Case study: a three-helix minibinder against a Sel1 repeat-containing protein from Brucellaceae

Target, Sel1 repeat-containing protein (possibly one domain of it): MVQSQSLLQRDKPATQDRILLELGLKYAIGRDCEIDVVEAHKWLNIAAIRGNQKAARMRNQVAATMSKSELAAALRGARDWMNAH
Binder, starting design of 78 residues: SIEEISKQAKEYVDAAEKREASEEAVKEFKDGIAKHEKSKKKLEKEDTPEARKVVAQLGVAIVNLEDEIADAEAEIAQ

Predicted structure:
């Protein structure tokens, strides 16, 4: 199995953290998609857990509009993603 | 030297212009936040899924503008 510098650079923590924030923002704003608060919360929460304070503040804004079932789904999705990566 | 004095004067004017631009940006960002908060408050009175999605969108936009203000204010303080 061969690892290359380009593959590692695409998965570097700083680049991955920026992508997580951007993905959460995409779903929260509805950029090129319909607004999806569950997906938005999931990705913003993952970014927040990794230390992104802006993501944490955005996550809290999205969470304030969510039902209990929506929040549970977002938390499950974040946990599943973090366990798999 | 005259050249050193002239360079220092240019740098002072350039810094002042950068500070003024940042101050104008902060004003525009604060105006945007005020507009979003007004819309958000109005929409929070509506009890529809569509309104709740826009409230979430506006809340995230406000956080983004707050972050941009913090960046601009840090630049002003330099």
């Amino acid at each position: 199995m061969v690892q290359s510098q380009s593959l590692l650079q695409r998965d570097k923590p700083a680049t991955q953290d920026r992508i997580l924030l951007e993905l959460g923002l995409k779903y929260a704003i509805g950029r090129d998609c319909e607004i999806d608060v569950v997906e938005a919360h999931k990705w913003l929460n993952i970014a927040a857990i990794r230390g992104n304070q802006k993501a944490a503040r955005m996550r809290n804004q999205v969470a304030a509009t969510m039902s209990k079932s929506e929040l549970a789904a977002a938390l499950r999705g974040a946990r599943d993603w973090m366990n798999a990566h | 030297s005259i050249e050193e004095i002239s360079k220092q004067a240019k740098e002072y004017v350039d810094a002042a212009e950068k500070r003024e631009a940042s101050e104008e940006a902060v004003k525009e960002f604060k105006d945007g936040i005020a507009k979003h908060e007004k819309s958000k408050k109005k929409l929070e009175k509506e009890d529809t899924p569509e309104a709740r999605k826009v409230v979430a969108q506006l809340g995230v936009a406000i956080v983004n503008l707050e972050d941009e203000i913090a960046d601009a204010e840090a630049e002003i303080a330099q």

Sel1 repeats are short helical repeats that often serve as surfaces for protein-protein contacts. The site on this target combined two kinds of surface. One was greasy, formed by Leu25, Ala28, Ile29, Ile35, Val37, Met58 and Val62. The other was polar and largely basic, with Arg31, Lys54 and Arg57 carrying positive charge and Gln61 and Thr65 adding neutral polar groups. Every structure and every binding effect described here was predicted by computer; nothing was measured.

The starting design met this site mainly through its third helix. Binder Val55 and Ala56 lay against target Thr65, Val60 against Ala28 and Met58, and Val63 against Arg57 and Met58. Binder Gln57 hydrogen-bonded to the backbone of target Ile29, while binder Glu66 and Asp67 formed salt bridges with the basic residues. This design was the first reference.

The first variant carried K53Q + A56I, and it ranked better than the reference. Binder residue 53 rested on target Ile35 both before and after the change. Residue 56, which had touched only Thr65 as Ala, reached Ala28 as well once it was Ile, probably because the side chain is larger and greasier. Binder Arg52 gained contacts with Val37 and Thr65, while Gln57 lost its contacts with Ile29 and Ile35. Both mutations were carried forward, making Gln53 and Ile56 part of the new reference.

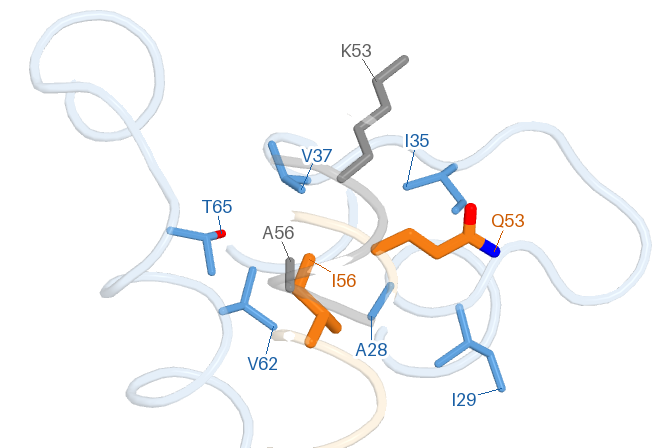
Close-up of K53Q and A56I near target Ile35, Ala28 and Thr65, with the old side chains gray, the new ones orange and the target's residues blue. Here and below, any dashes link polar atoms that lie close in one sampled model; the text counts only contacts that most of the models share.

The next variant combined K40R + D67N + Q78R and ranked far lower. In the reference, binder Lys40 hydrogen-bonded to target Gln61, Asp67 made salt bridges with Lys54 and Arg57, and Gln78 had no steady contact. The model did not place this variant firmly enough for its new contacts to be read. Asn lacks the negative charge of Asp, which may have weakened the hold on the two basic residues. The reference stood.

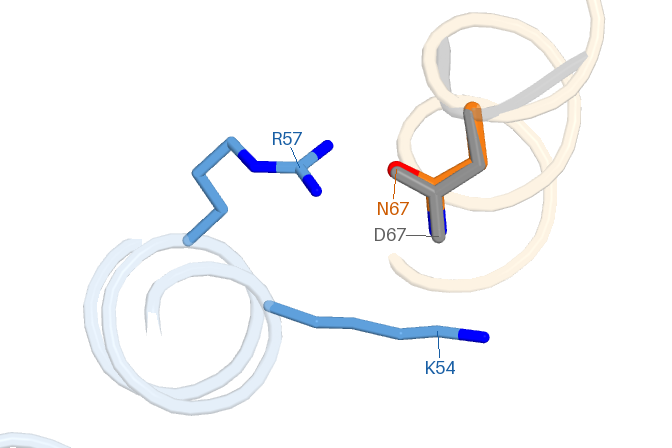
Close-up of D67N beside target Lys54 and Arg57, with the variant laid onto the earlier design's pose.

V55L + V63A followed, and this variant was expected to reduce affinity strongly. Binder Leu55 kept only a slight touch on target Thr65. Ala63 still met Arg57 and Met58 but lost Lys54, along with the hydrogen bond from the binder's backbone to Arg57. Ala is smaller than Val and presumably covered less of this surface. The two effects were not separated, and neither mutation was kept.

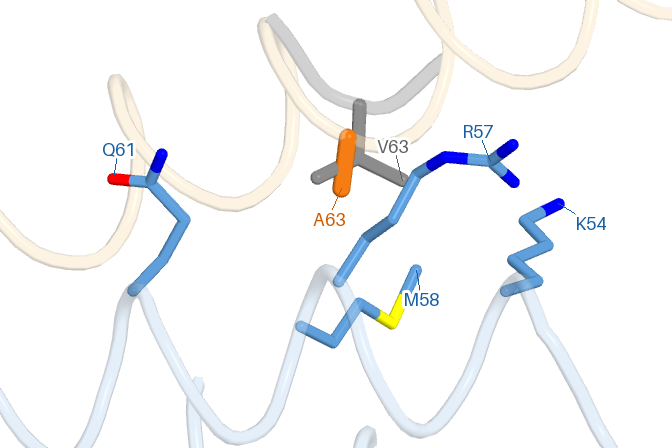
Close-up of V63A beside target Lys54, Arg57, Met58 and Gln61.

A variant with D14E + I56A + V63I also ranked far worse. Binder Glu14, like Asp14 before it, had no steady target contact. Ala56 only grazed Gln61 and Thr65, whereas Ile63 still lay against Lys54, Arg57 and Met58. The pose shifted, and the hydrogen bond from Lys40 to Gln61 disappeared. The smaller side chain at 56 may have left part of the greasy surface uncovered, but the trial could not assign the loss. The reference was unchanged.

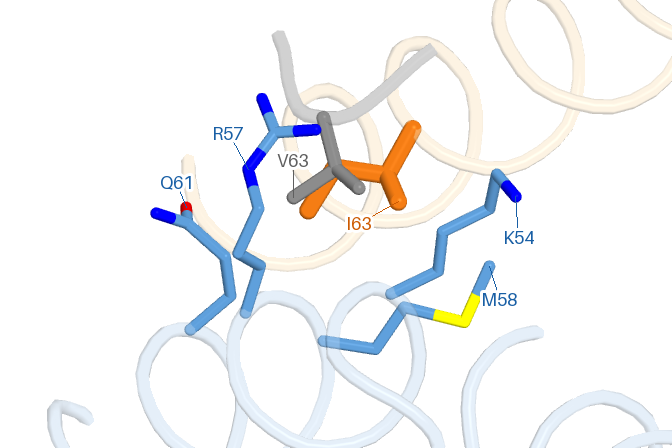
Close-up of V63I beside target Lys54, Arg57, Met58 and Gln61.

With R52T + G59Q + D67M, the variant ranked far below the reference. Binder Arg52 had been well connected, touching target Val37 and Thr65, hydrogen-bonding to the backbone of Thr65 and pairing with Glu70. Gly59 had made only faint contact with Gln61. No reliable pose emerged for the variant. Thr and Met are both uncharged, so the salt bridges of Arg52 and Asp67 could not have survived. None of the three mutations was adopted.

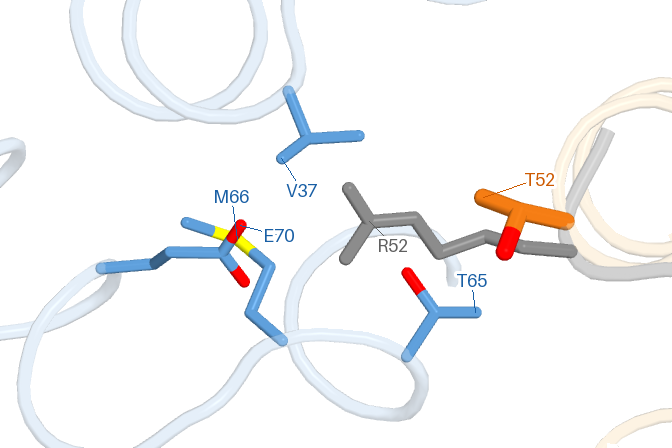
Close-up of R52T near target Val37, Thr65, Met66 and Glu70, with the variant laid onto the earlier design's pose.

K40P + Q53M came next and ranked much lower. The reference had a hydrogen bond from binder Lys40 to target Gln61, and Gln53 lay on Ile35. The modelled complex was too uncertain to show what replaced them. Pro has no polar side-chain group with which to keep the bond to Gln61, a likely cost, though the share due to Met53 is unknown. Lys40 and Gln53 were retained.

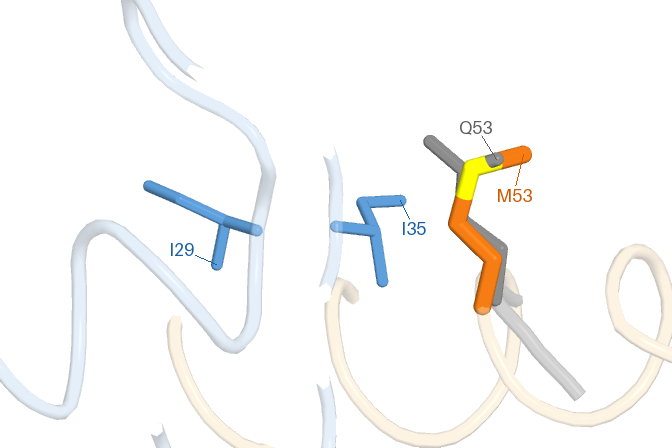
Close-up of Q53M near target Ile29 and Ile35.

The variant V60M + V63Q was expected to reduce affinity by a large margin. Binder Val60 had been lying on target Leu25 and Met58, and Val63 on Lys54, Arg57 and Met58. The prediction gave no trustworthy contacts for either replacement. Gln is more polar than Val and may have suited the greasy side of Met58 less well. Both valines stayed.

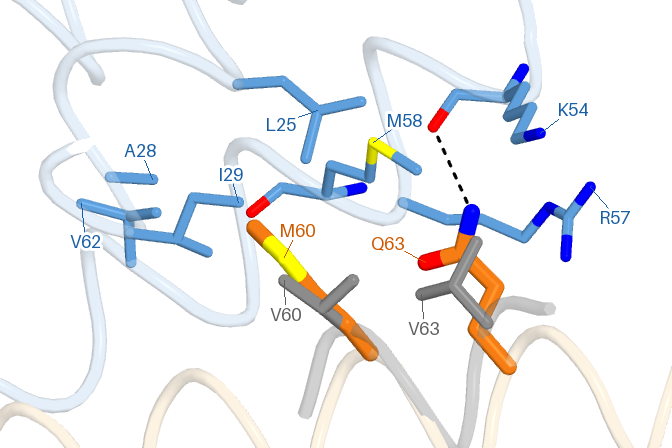
Close-up of V60M and V63Q among target Leu25, Met58, Lys54 and Arg57.

R52H + N64M produced another variant that ranked far worse. Binder His52 only brushed target Thr65, losing the contact with Val37 and the pairing with Glu70. Met64 exchanged a hydrogen bond to Lys54 for contacts with Leu25 and Met58. The greasy contact gained at 64 evidently did not make up for the combined losses. The reference again stood.

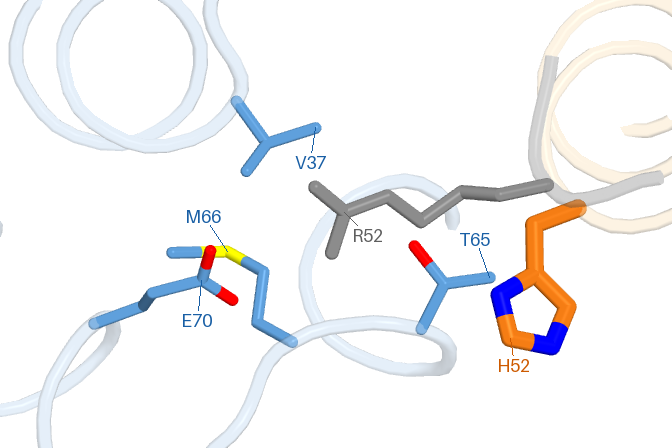
Close-up of R52H near target Val37, Thr65, Met66 and Glu70.

In the variant I56Y + E66H, the ranking fell far below the reference. Binder Ile56 had covered target Ala28 and Thr65, and Glu66 had paired with Arg57. The new interface could not be resolved with confidence. His cannot offer the negative charge that Glu66 presented to Arg57, which may account for part of the drop; the bulky aromatic ring at 56 may account for the rest. Neither mutation was carried forward.

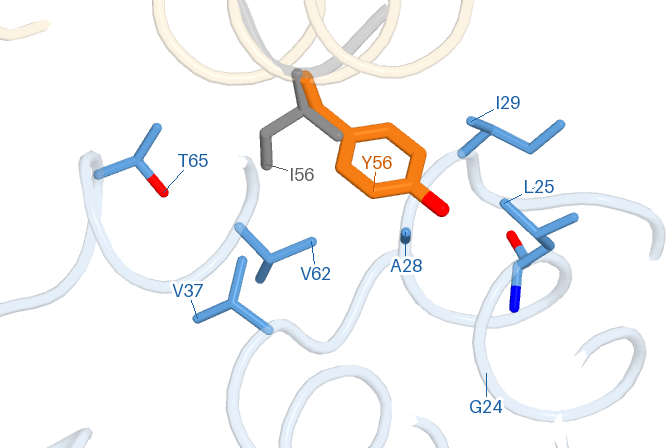
Close-up of I56Y near target Ala28, Ile29, Val62 and Thr65, with the variant laid onto the earlier design's pose.

K40R + I56V + G59T was tried next, and it too ranked far lower. In the reference, binder Lys40 hydrogen-bonded to target Gln61, Ile56 covered Ala28 and Thr65, and Gly59 lay close to Gln61. The contacts after mutation were not dependable. Arg keeps the charge of Lys and Val keeps the greasy character of Ile, so the size of the fall has no clear explanation here. The reference did not change.

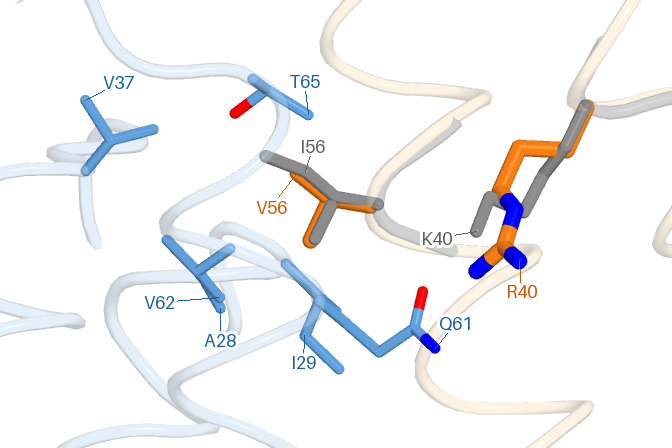
Close-up of K40R and I56V near target Gln61, Ala28 and Thr65, with the variant laid onto the earlier design's pose.

The variant R52W + V60I + I62K ranked far worse. Binder Arg52 had its contacts with target Val37, Thr65 and Glu70, Val60 touched Leu25 and Met58, and Ile62 had no steady target contact. The model was unsure of the mutated complex. Trp is large but uncharged, so it could not have preserved the salt bridge with Glu70. All three original residues were kept.

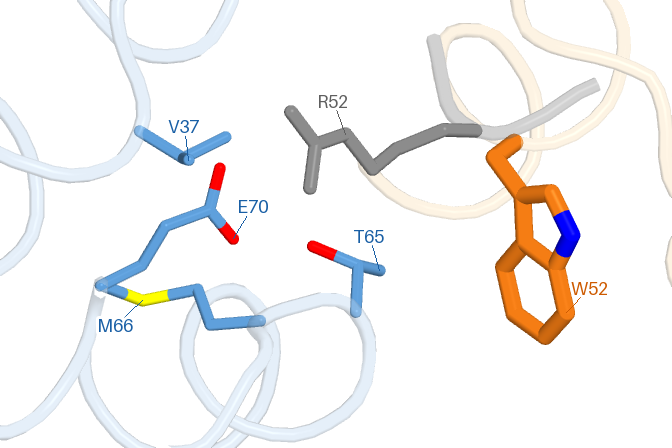
Close-up of R52W near target Val37, Thr65, Met66 and Glu70.

V55P + D67N + Q78E was expected to reduce affinity sharply. At binder position 55, contact with target Thr65 gave way to a hydrogen bond from the binder's backbone to Gln61. Asn67 touched Arg18 and Lys54 but formed no salt bridge, consistent with its missing charge, and residue 78 remained without steady contact. The whole pose shifted, so no single mutation could be blamed. None was kept.

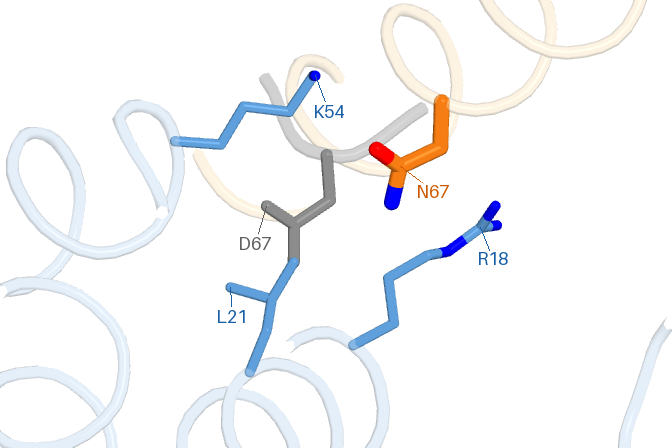
Close-up of D67N near target Arg18, Leu21 and Lys54, with the old binder laid onto the new pose.

The variant Y12M + Q53K + I56A ranked far better than the reference. Binder Met12, like Tyr12, made no steady target contact. Lys53 stayed on target Ile35, and Ala56 kept Thr65 but gave up Ala28. The pose shifted, bringing the first helix into play: Val13 met Ile29, while Asp14 and Glu17 formed salt bridges with Arg31, a sensible match of opposite charges. Lys40 lost its bond to Gln61, and Arg52 lost its contact with Val37. All three mutations were carried forward; those at 53 and 56 restored the starting residues.

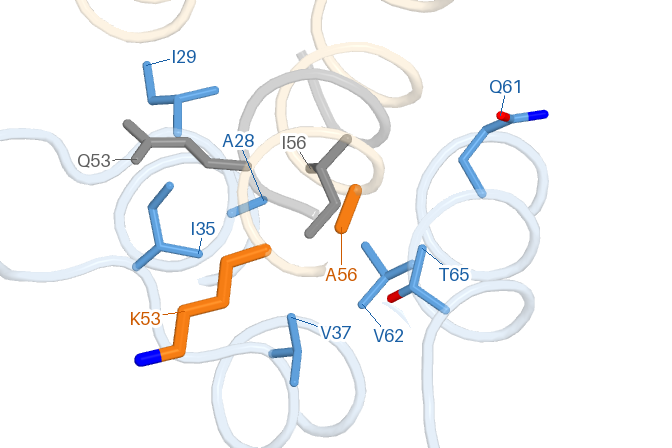
Close-up of Q53K and I56A near target Ile35, Ala28 and Thr65.

Against this new reference, K10E + Q57E ranked far worse. Binder Lys10 had lain at the margin of target Ile29, Gly30 and Arg31. Gln57 had hydrogen-bonded to the backbone of Ile29 and rested on Ile29 and Ile35. The variant's own contacts could not be read. Glu at 57 would have put a negative charge beside two greasy residues, a plausible penalty. Lys10 and Gln57 remained.

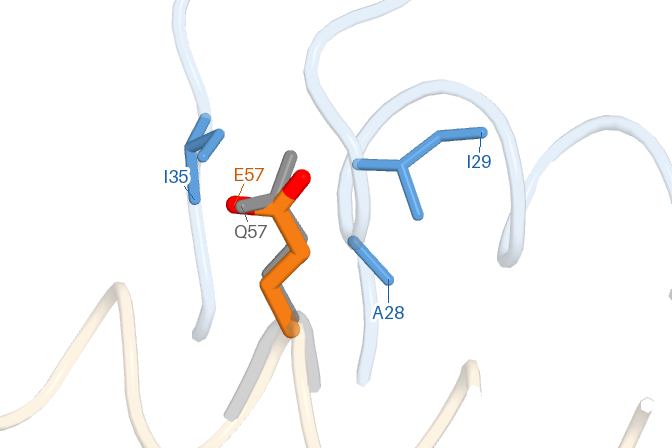
Close-up of Q57E near target Ala28, Ile29 and Ile35.

V13L + E66K + D67R gave a variant that ranked much lower. Binder Leu13 touched more of the target than Val13 had, reaching Glu22, Leu25, Lys26, Ile29 and Arg31, but in a different pose. Lys66 and Arg67 had no steady target contact. Their positive charges would be expected to repel Lys54 and Arg57, which the original acids had paired with. The reference was retained.

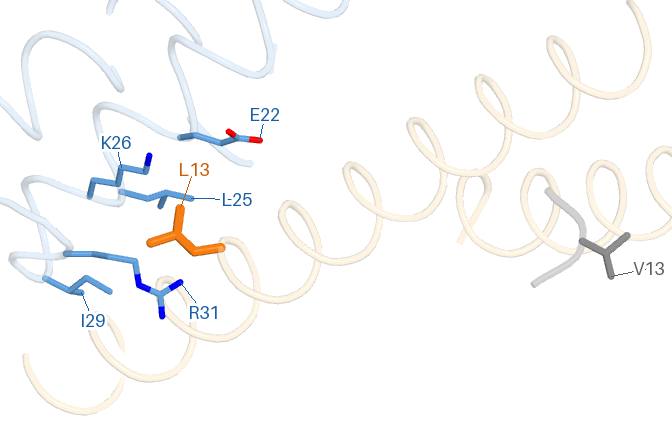
Close-up of V13L among target Glu22, Leu25, Lys26, Ile29 and Arg31, with the old binder laid onto the new pose.

The variant R52H + Q57Y + N64L was again expected to reduce affinity greatly. Binder His52 lay on target Thr65, with a hydrogen bond from its backbone, and Leu64 reached Leu25 and Met58. Tyr57 still covered Ile29 and Ile35 but lost the hydrogen bond to the backbone of Ile29, a possible cost of replacing Gln. Val13 and Ala56 also lost their contacts. No mutation was adopted.

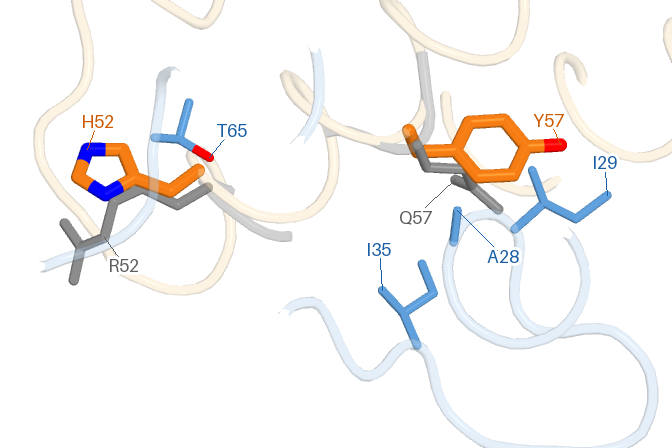
Close-up of R52H and Q57Y near target Thr65, Ile29 and Ile35.

A15L + F29L + N64Q ranked worse, though by less than most of the unsuccessful variants. Binder residues 15 and 29 had no steady target contact before or after. Gln64 hydrogen-bonded to target Lys54 and lay on Met58, where Asn64 had scarcely touched Met58. Val13 lost Ile29, while Lys10 and Val60 gained it. These contacts do not clearly explain the decline, and the reference was kept.

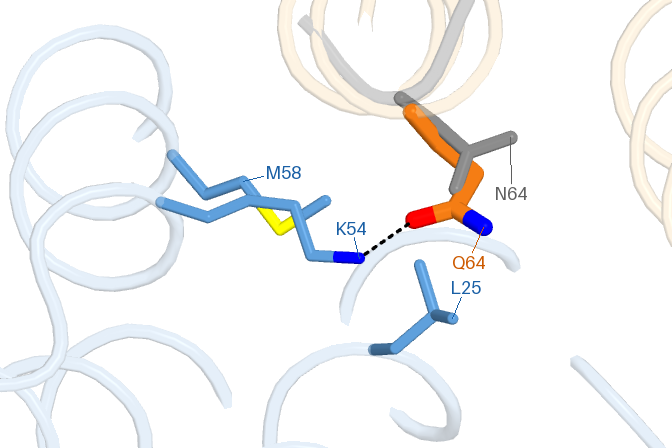
Close-up of N64Q near target Leu25, Lys54 and Met58.

The best design was therefore the variant that introduced Met12 and restored Lys53 and Ala56.

Final design: SIEEISKQAKEMVDAAEKREASEEAVKEFKDGIAKHEKSKKKLEKEDTPEARKVVAQLGVAIVNLEDEIADAEAEIAQ

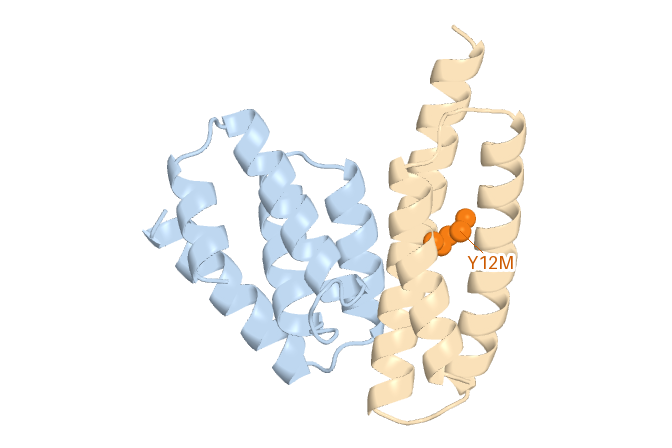
The whole final complex, with the target pale blue, the binder pale orange and the side chains that differ from the start shown as orange spheres.

The final design differed from the start only by Y12M, yet ranked far better. That comparison isolates the mutation, although residue 12 made no steady target contact; its benefit may be indirect, and the contacts do not show how.

The predictions favor a binder that matches each part of this target in kind. Beside target Lys54 and Arg57, they favor acids at binder positions 66 and 67: every replacement tried there, whether neutral or basic, belonged to a variant that ranked far worse. Facing Arg31, Asp14 and Glu17 supply the same complement from the first helix. Over the greasy surface and its edges, Val is favored at 13, 55, 60 and 63, since smaller, larger and more polar substitutes all appeared in losing combinations. Gln57 appears to suit its place by joining a hydrogen bond to Ile29 with cover over Ile29 and Ile35; neither Glu nor Tyr did as well.

Other positions allowed more freedom or less certainty. Lys and Gln at 53, and Ala and Ile at 56, each occurred in a design that became the reference. Arg52 and Asn64 are best left alone on this evidence, though their contacts in the final design were slight. The bond from Lys40 to Gln61 seems dispensable, as the best design lacked it. What the predictions advise against is losing the acids at 66 and 67, placing charge at 57, or counting added contacts as gains: Leu13, Leu64 and Gln64 all touched more of the target in variants that ranked lower. Because most mutations were tested in company, these are preferences for further testing, not settled rules.